A binder for this site has to cover exposed hydrocarbon on a set of helices, satisfy the backbone of a neighbouring strand, and accommodate the charged side chains around both. The target is a bacterial DUF5678 domain-containing protein, and the binder is a nanobody.

Target sequence: MSKKELFEKNLVLTTEFSRYVLEHPEVAEQIPKDAVVVILPEYDQEIAGENLKVAEARREKNQPMILVRVKRLAPPRKSRLIRPIVEMVPA

Starting nanobody: EVQLVESGGGLVQPGGSLRLSCAASGSISGIFFMAWYRQAPGKGRELVAGITGDGEIYYADSVKGRFTISRDNAKNTLYLQMNSLRPEDTAVYYCAFLLLIDGSFVAVFYWGQGTLVTVSS

Predicted complex (target, then binder):
Amino acid sequence: MSKKELFEKNLVLTTEFSRYVLEHPEVAEQIPKDAVVVILPEYDQEIAGENLKVAEARREKNQPMILVRVKRLAPPRKSRLIRPIVEMVPA
Amino acid sequence: EVQLVESGGGLVQPGGSLRLSCAASGSISGIFFMAWYRQAPGKGRELVAGITGDGEIYYADSVKGRFTISRDNAKNTLYLQMNSLRPEDTAVYYCAFLLLIDGSFVAVFYWGQGTLVTVSS
Repeated sequence: MSKKELFEKNLVLTTEFSRYVLEHPEVAEQIPKDAVVVILPEYDQEIAGENLKVAEARREKNQPMILVRVKRLAPPRKSRLIRPIVEMVPA
Repeated sequence: EVQLVESGGGLVQPGGSLRLSCAASGSISGIFFMAWYRQAPGKGRELVAGITGDGEIYYADSVKGRFTISRDNAKNTLYLQMNSLRPEDTAVYYCAFLLLIDGSFVAVFYWGQGTLVTVSS
């Protein structure tokens, strides 16, 4: 997996986690000061493994770590087009 | 290292107003979440208001219509305008950011040190 792919997939996960925290305020109470938050998608062990590897490499002495295990990601919204008409214009 | 510095707390009479600021410093690649929390004596820390990196905003029911959260992305600064303050708003207010720091693909959650708001006659 490229660094670009890892970044893009983690951007999605982190964005969705931030929305989850807004919807479930009690989650923030569980996050210690100065914590490293690591998101572990159970459905993608390559991402989970890389995220944990990076987090352990960056974790400072005595720094708390919070693991967010994600069993699945809800699908993104589908297209907002309602019954579009698709026409070809011949060359 | 990222540091969050709150300011703007103080003593105010009921019905008064305060504006809190929280400035983030350091090497930041992205901001996914910015929020204000508060903790009154003997209570847990509660979310007051938050903004996601893409601009979605949340307010706790207890502050809707009285508090306004806003941000200045150029200064990495978060604001909370607090109007019509009540004694039950008395708390230490903390800002919190969920950040991607430069050279990292892992988000880090940072808390400020807190600023005291006292609403009392």

Residues are numbered sequentially along each chain, not by an antibody scheme. All structures and binding effects here are calculated, and only experiments could confirm them.

At the start, the nanobody's CDR1 and CDR2 loops lie against the target helix bearing Ser18, Arg19 and Leu22, while CDR3 pairs its backbone with the target's Ala35 and Val37. In each trial, the edited residues are the binder's and the residues they touch are the target's.

What happens on changing valine 108 to aspartate, at a CDR3 position that only grazes Ala35? The predicted effect is neutral. Asp108 forms a salt bridge with Arg58, but the binder's Ser104 loses contact with that arginine. An exposed ion pair may barely repay the cost of taking its charges out of water. The starting design stays.

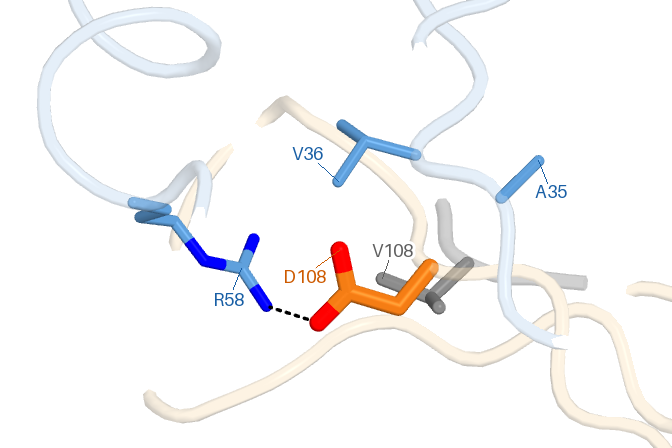
Valine 108 to aspartate near the target's Ala35, Val36 and Arg58, with the old side chain gray, the new one orange and target residues blue. Throughout, dashed lines are the polar contacts of just the one model drawn; the discussion ignores those that don't recur across predictions.

Serine 104, in CDR3, rests against Arg58. What follows from changing serine 104 to phenylalanine? Predicted affinity is about the same, and the edit is not kept. The variant cannot be placed reliably on the target, so what the ring does is unknown.

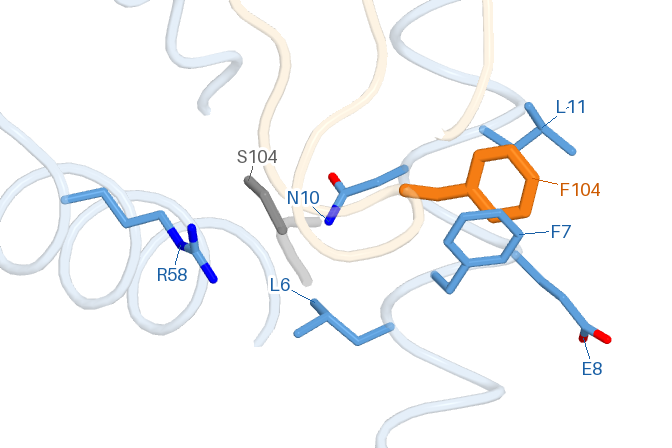
Serine 104 to phenylalanine, laid onto the earlier design's pose near the target's Phe7, Asn10, Leu11 and Arg58.

Does shape matter in the edit leucine 100 to isoleucine, where the CDR3 leucine leans on Phe7? The edit is predicted to be neutral and is set aside. Both side chains offer the same amount of hydrocarbon, but the pose is too uncertain to show whether the contact survives.

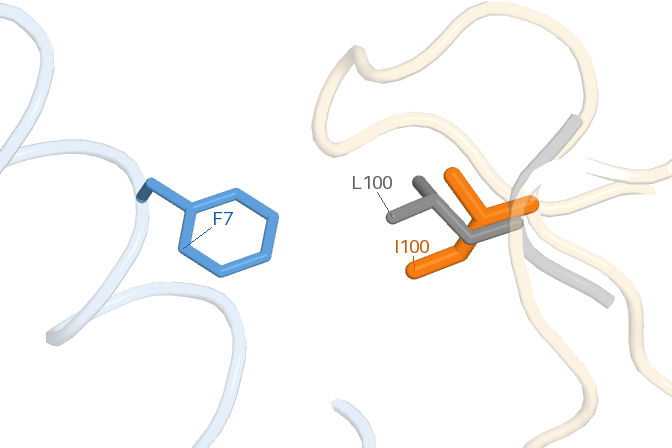
Leucine 100 to isoleucine beside the target's Phe7.

How does the design respond to glutamate 56 to tyrosine with phenylalanine 105 to methionine? The CDR2 glutamate pairs with Arg19 but sits near the like-charged Glu23, and the CDR3 ring touches Lys3, Leu6 and Phe7. Predicted affinity hardly moves. Tyr56 lies against Arg19 and Leu22, and Met105 against Phe7 and Asn10. New packing and relief from repulsion may offset the lost salt bridge. Neither edit is retained.

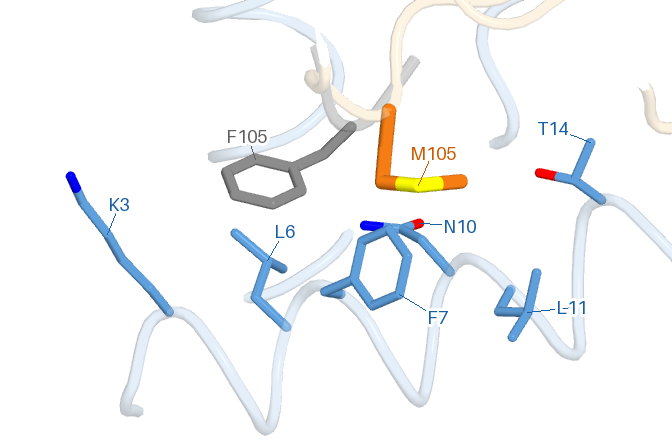
Phenylalanine 105 to methionine near the target's Lys3, Leu6, Phe7 and Asn10.

What comes of threonine 52 to tyrosine together with phenylalanine 109 to threonine? Thr52, in CDR2, fits against Arg19 and Leu22, while Phe109, in CDR3, touches Ile31 and shares a backbone hydrogen bond with Ala35. The predicted effect is negative, and the pair is dropped. No dependable pose emerges, so crowding at 52 and lost hydrophobic cover at 109 are only possibilities.

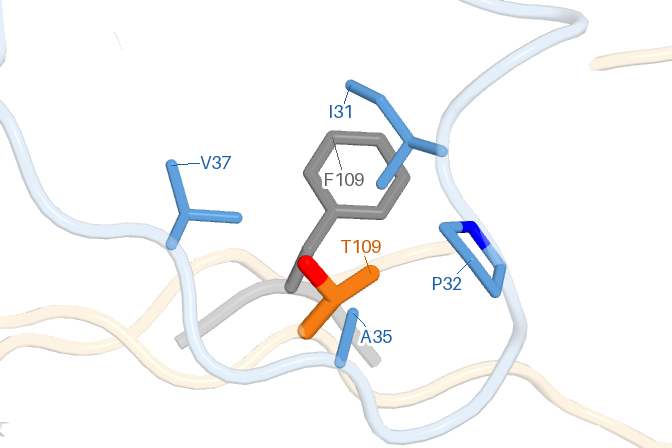
Phenylalanine 109 to threonine near the target's Ile31, Ala35 and Val37.

Phenylalanine 33, in CDR1, covers Ser18, Val21 and Leu22, and tyrosine 58, in CDR2, also meets Leu22. What do phenylalanine 33 to tyrosine and tyrosine 58 to lysine do together? They bring a large predicted gain and make the best design so far. Tyr33 holds Val21 and Leu22, while Lys58 keeps the Leu22 contact and hydrogen-bonds to the backbone of Glu23. The binder's framework Tyr37 gains a hydrogen bond to the backbone of Pro25. Lysine may suit this spot by offering hydrocarbon to the leucine and positive charge near an acid, but neither edit can be credited alone.

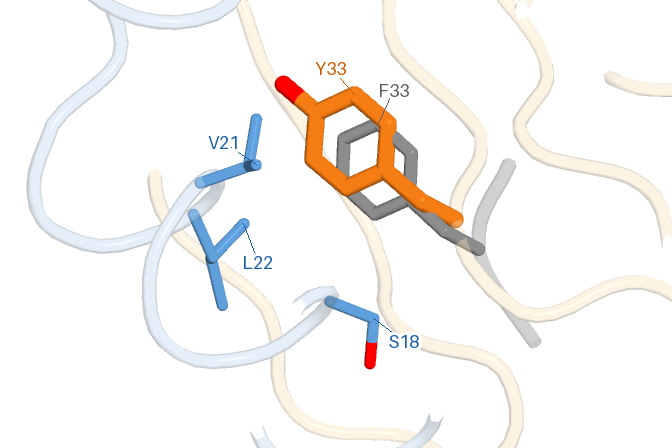
Phenylalanine 33 to tyrosine beside the target's Ser18, Val21 and Leu22.

Now consider tyrosine 33 to asparagine with glutamate 56 to valine. Tyr33 covers Val21 and Leu22, and Glu56 now rests on Leu22 near Glu23. Which way does the design move? Predicted affinity falls sharply, and both edits are discarded. Asn33 hydrogen-bonds to Ser18 but leaves Val21, Val56 scarcely reaches the helix, and the hydrogen bonds from the binder's Tyr37 and Lys58 disappear. The new polar contacts probably cannot replace the lost packing.

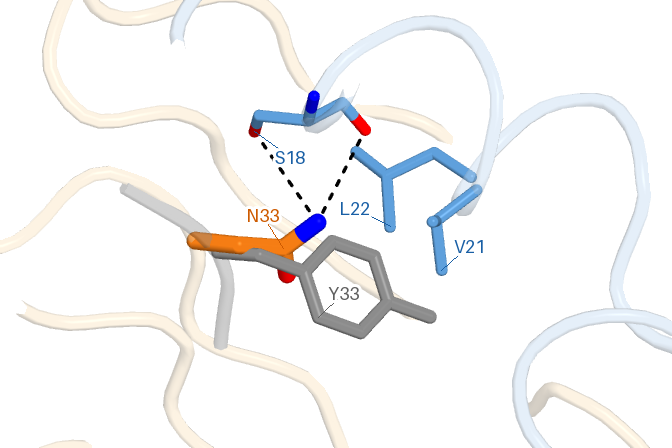
Tyrosine 33 to asparagine beside the target's Ser18, Val21 and Leu22.

What about glutamate 56 to isoleucine with phenylalanine 105 to glycine, where the acid touches Leu22 and the ring touches Phe7 and Asn10? The pair is predicted to be neutral and is not adopted. Ile56 meets Arg19 and Leu22, and the backbone of Gly105 hydrogen-bonds to Ile39 and Asn51. Glycine's flexibility may let backbone bonds make up for the ring. The binder's Tyr37 and Lys58 again lose their hydrogen bonds, so those seem dispensable.

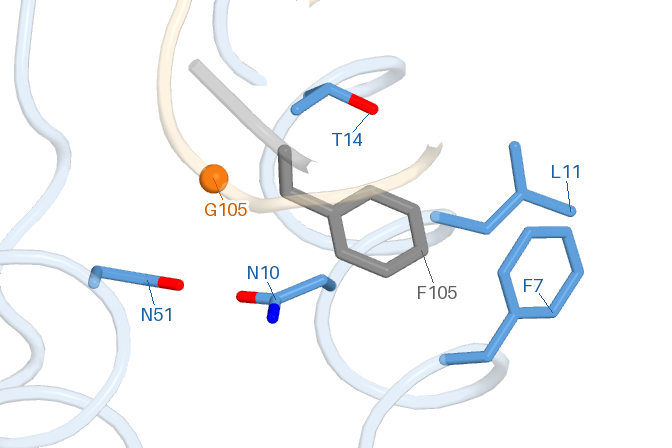
Phenylalanine 105 to glycine near the target's Phe7, Asn10 and Asn51.

In CDR3, leucine 98 nestles against Phe17 and Val37, while phenylalanine 109 touches Ala28 and Ile31 and pairs its backbone with Asp34 and Ala35. How do leucine 98 to arginine and phenylalanine 109 to tyrosine fare? A large loss is predicted, so neither is kept. The pose is unresolved, though burying a charge or a hydroxyl among these nonpolar residues would plausibly be costly.

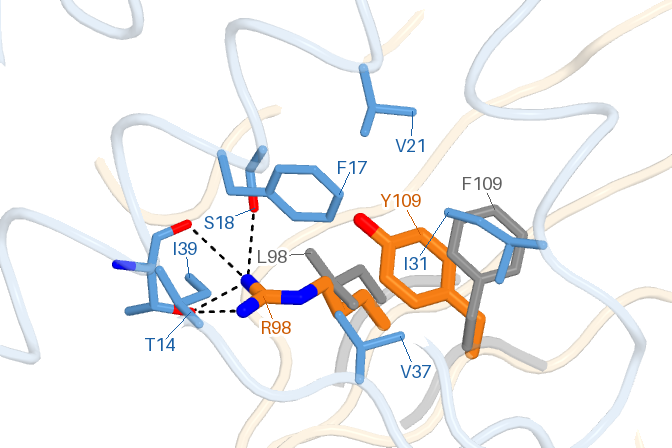
Leucine 98 to arginine and phenylalanine 109 to tyrosine near the target's Phe17, Val21, Ile31 and Val37.

What does phenylalanine 109 to methionine do by itself, replacing the ring against Ala28 and Ile31? Predicted affinity holds steady. Met109 preserves both contacts and the backbone pairing, which suggests that a flexible nonpolar chain can stand in for the ring. Phenylalanine stays.

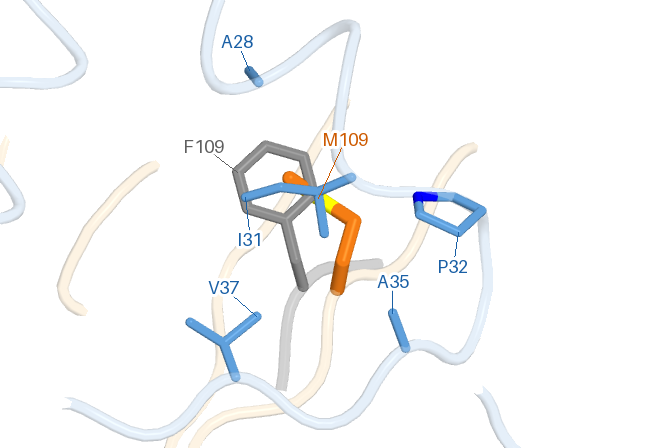
Phenylalanine 109 to methionine near the target's Ala28, Ile31 and Ala35.

Isoleucine 57, in CDR2, only brushes Leu22, and phenylalanine 109 still lies on Ala28 and Ile31. What results from isoleucine 57 to leucine plus phenylalanine 109 to tyrosine? The predicted effect is strongly negative, and the pair is rejected. Leu57 remains peripheral, whereas Tyr109 keeps Ile31 but loses Ala28 and the backbone pairing. The added hydroxyl is the likelier cause, although it is not tested alone.

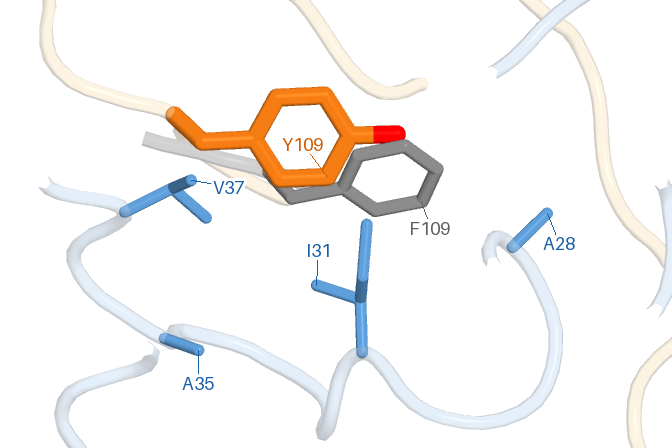
Phenylalanine 109 to tyrosine near the target's Ala28, Ile31 and Ala35.

Neither methionine 34 in CDR1 nor leucine 99 in CDR3 has a lasting contact with the target. What is the effect of methionine 34 to glutamine with leucine 99 to isoleucine? The pair is predicted to be beneficial and joins the best design so far. The new residues also stay clear of the target, while the binder's Phe105 picks up Asn51 and Val54. A change in loop shape is possible, but the contacts do not explain the gain.

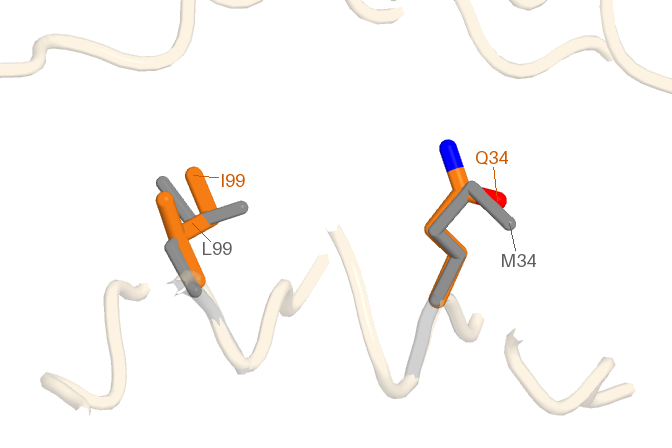
Methionine 34 to glutamine and leucine 99 to isoleucine, with no target residue close enough to draw.

Where do glutamate 56 to aspartate and lysine 58 to tyrosine lead, given that both old side chains touch Leu22 and the acid sits near Glu23? They lead to a steep predicted loss and are left behind. Asp56 pairs with Arg19 but leaves Leu22, and Tyr58 lies on Leu22 and Pro25. Undoing the lysine may remove a useful positive charge near Glu23, though the shorter acid could share the blame.

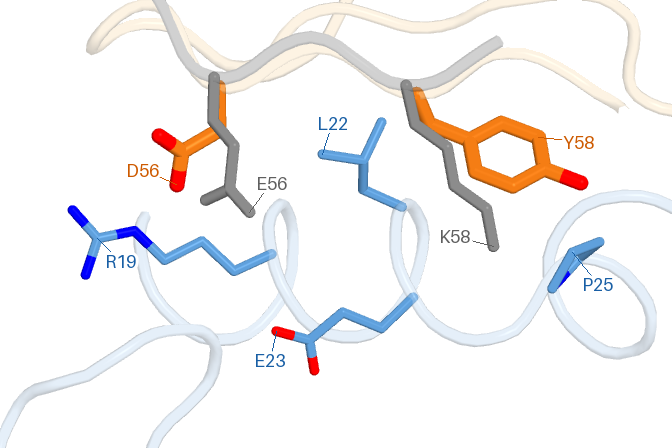
Glutamate 56 to aspartate and lysine 58 to tyrosine near the target's Arg19, Leu22, Glu23 and Pro25.

Phenylalanine 32, in CDR1, covers Leu11, Thr14 and Thr15, and aspartate 54, in CDR2, forms a salt bridge with Arg19. How do phenylalanine 32 to tyrosine and aspartate 54 to glutamate compare? Predicted affinity drops a long way, so the old residues remain. Tyr32 gives up Thr15 but keeps its backbone hydrogen bond to Ser18, and Glu54 touches Thr15 while still pairing with Arg19. These modest shifts do not account for the size of the loss.

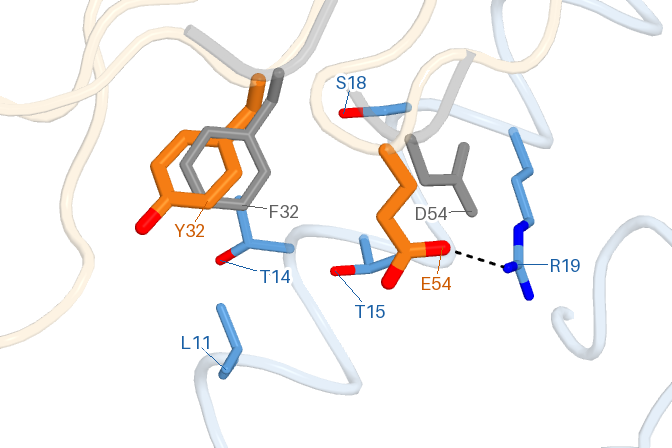
Phenylalanine 32 to tyrosine and aspartate 54 to glutamate near the target's Leu11, Thr14, Thr15 and Arg19.

What happens with tyrosine 33 to phenylalanine and serine 104 to tyrosine, when the ring rests on Val21 and Leu22 and the serine just skims Phe7 and Arg58? The combination is predicted to be strongly deleterious and is dropped. Phe33 adds Ser18 to its contacts, and Tyr104 reaches Val54 and Arg58, while the binder's Phe105 shifts to Leu11 and Thr14. Since a ring at 104 was neutral earlier, the missing hydroxyl at 33 may matter, though no hydrogen bond to the target explains why.

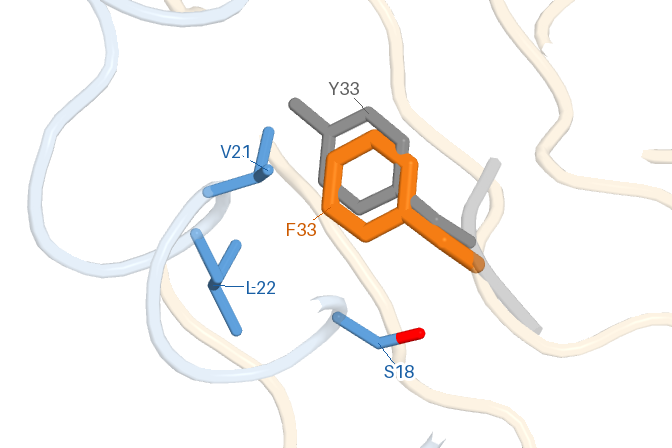
Tyrosine 33 to phenylalanine beside the target's Ser18, Val21 and Leu22.

Phenylalanine 105 now touches Leu6, Asn10, Asn51 and Val54, and phenylalanine 109 meets Ala28 and Ile31. What comes of phenylalanine 105 to arginine with phenylalanine 109 to tyrosine? The predicted loss is large, and neither edit survives. Arg105 forms a salt bridge with Glu50. Tyr109 keeps the old contacts this time, but the binder's Trp111 loses Ala28 and its hydrogen bond to the backbone of Ile31. Tyr109 recurs in heavy predicted losses, suggesting that its hydroxyl unsettles this nonpolar patch.

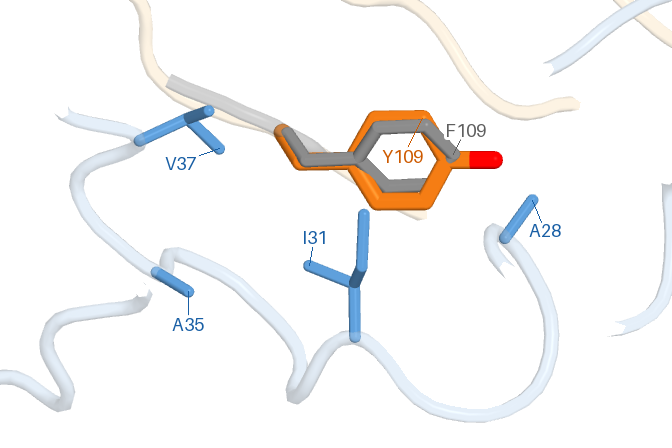
Phenylalanine 109 to tyrosine beside the target's Ala28, Ile31, Ala35 and Val37.

How do valine 108 to phenylalanine and phenylalanine 109 to isoleucine affect the strand pairing? The valine now touches Asp34 and Val36, and the phenylalanine's backbone bonds to Asp34 and Ala35. Predicted affinity falls markedly, and the edits are abandoned. Phe108 retains only Val36, while Ile109 still touches Ala28 and Ile31 but loses the backbone bonds. The bulky ring or the branched isoleucine may push the strands apart.

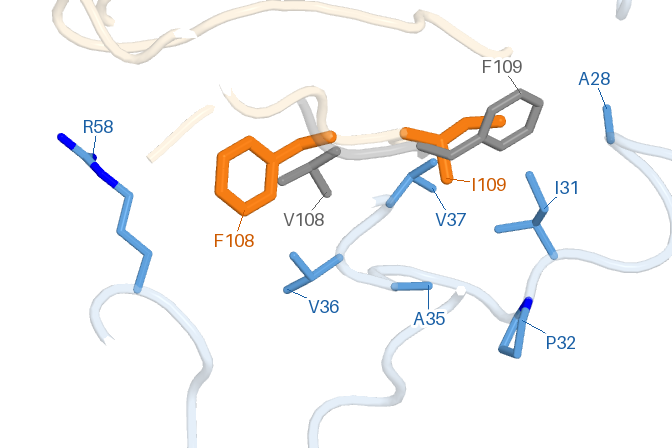
Valine 108 to phenylalanine and phenylalanine 109 to isoleucine near the target's Ile31, Ala35 and Val36.

Alanine 107, in CDR3, meets the target through a backbone hydrogen bond with Val37. What does alanine 107 to leucine do? The predicted effect is positive, and the edit is kept. Leu107 preserves the bond and reaches Thr14, Val37 and Ile39, while the binder's Phe105 moves onto Leu11 and Thr14. The larger side chain probably fills space between the target's helix and strand that alanine leaves empty.

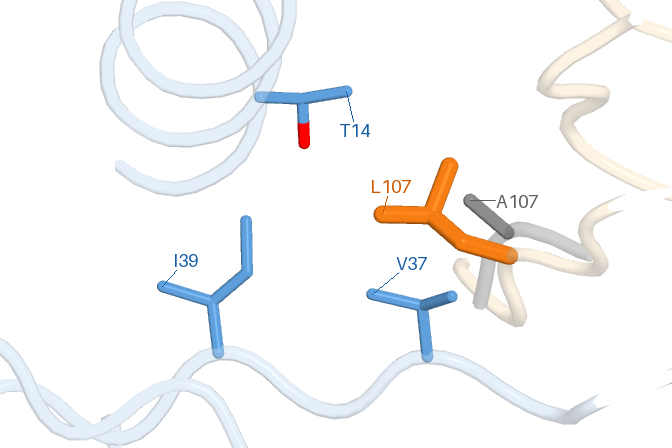
Alanine 107 to leucine among the target's Thr14, Val37 and Ile39.

This is the best design overall, with a confidently modelled interface and a large predicted gain over the start. It carries Tyr33, Gln34, Lys58, Ile99 and Leu107.

Final nanobody: EVQLVESGGGLVQPGGSLRLSCAASGSISGIFYQAWYRQAPGKGRELVAGITGDGEIKYADSVKGRFTISRDNAKNTLYLQMNSLRPEDTAVYYCAFLILIDGSFVLVFYWGQGTLVTVSS

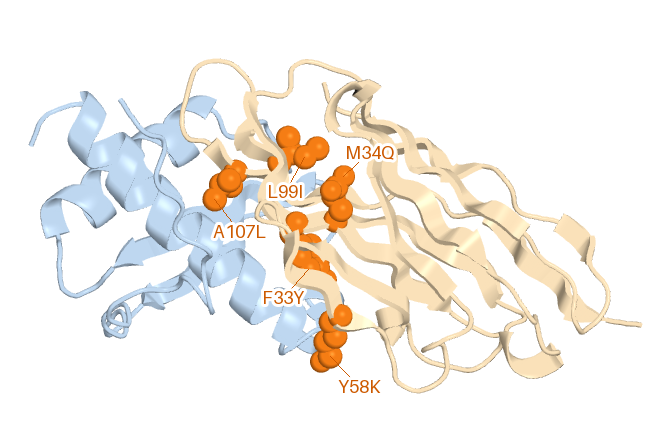
The final complex, with the target pale blue, the binder pale orange and side chains that differ from the start as orange spheres.

For this target, the predictions favor a CDR3 that pairs its backbone with the target's Asp34, Ala35 and Val37 and fills the adjoining space with nonpolar side chains. That means leucine at binder position 107, the one gain traced to a single edit, leucine at 98, valine at 108, and phenylalanine or methionine at 109. Along the target's helix, they favor the binder's Phe32 over Leu11 and Thr14, Tyr33 over Val21 and Leu22, Asp54 opposite Arg19, and Lys58 beside Leu22 and Glu23. Gln34 and Ile99 help as a pair, for unclear reasons, while binder positions 56 and 105 tolerate some variety.

The predictions argue against tyrosine, threonine or isoleucine at binder position 109, arginine at 98, a small polar residue at 33, and a return to the starting residues at 33 or 58, although each of these comes from paired edits. They also give little reason to chase an extra exposed salt bridge, especially at the expense of nonpolar packing or strand pairing.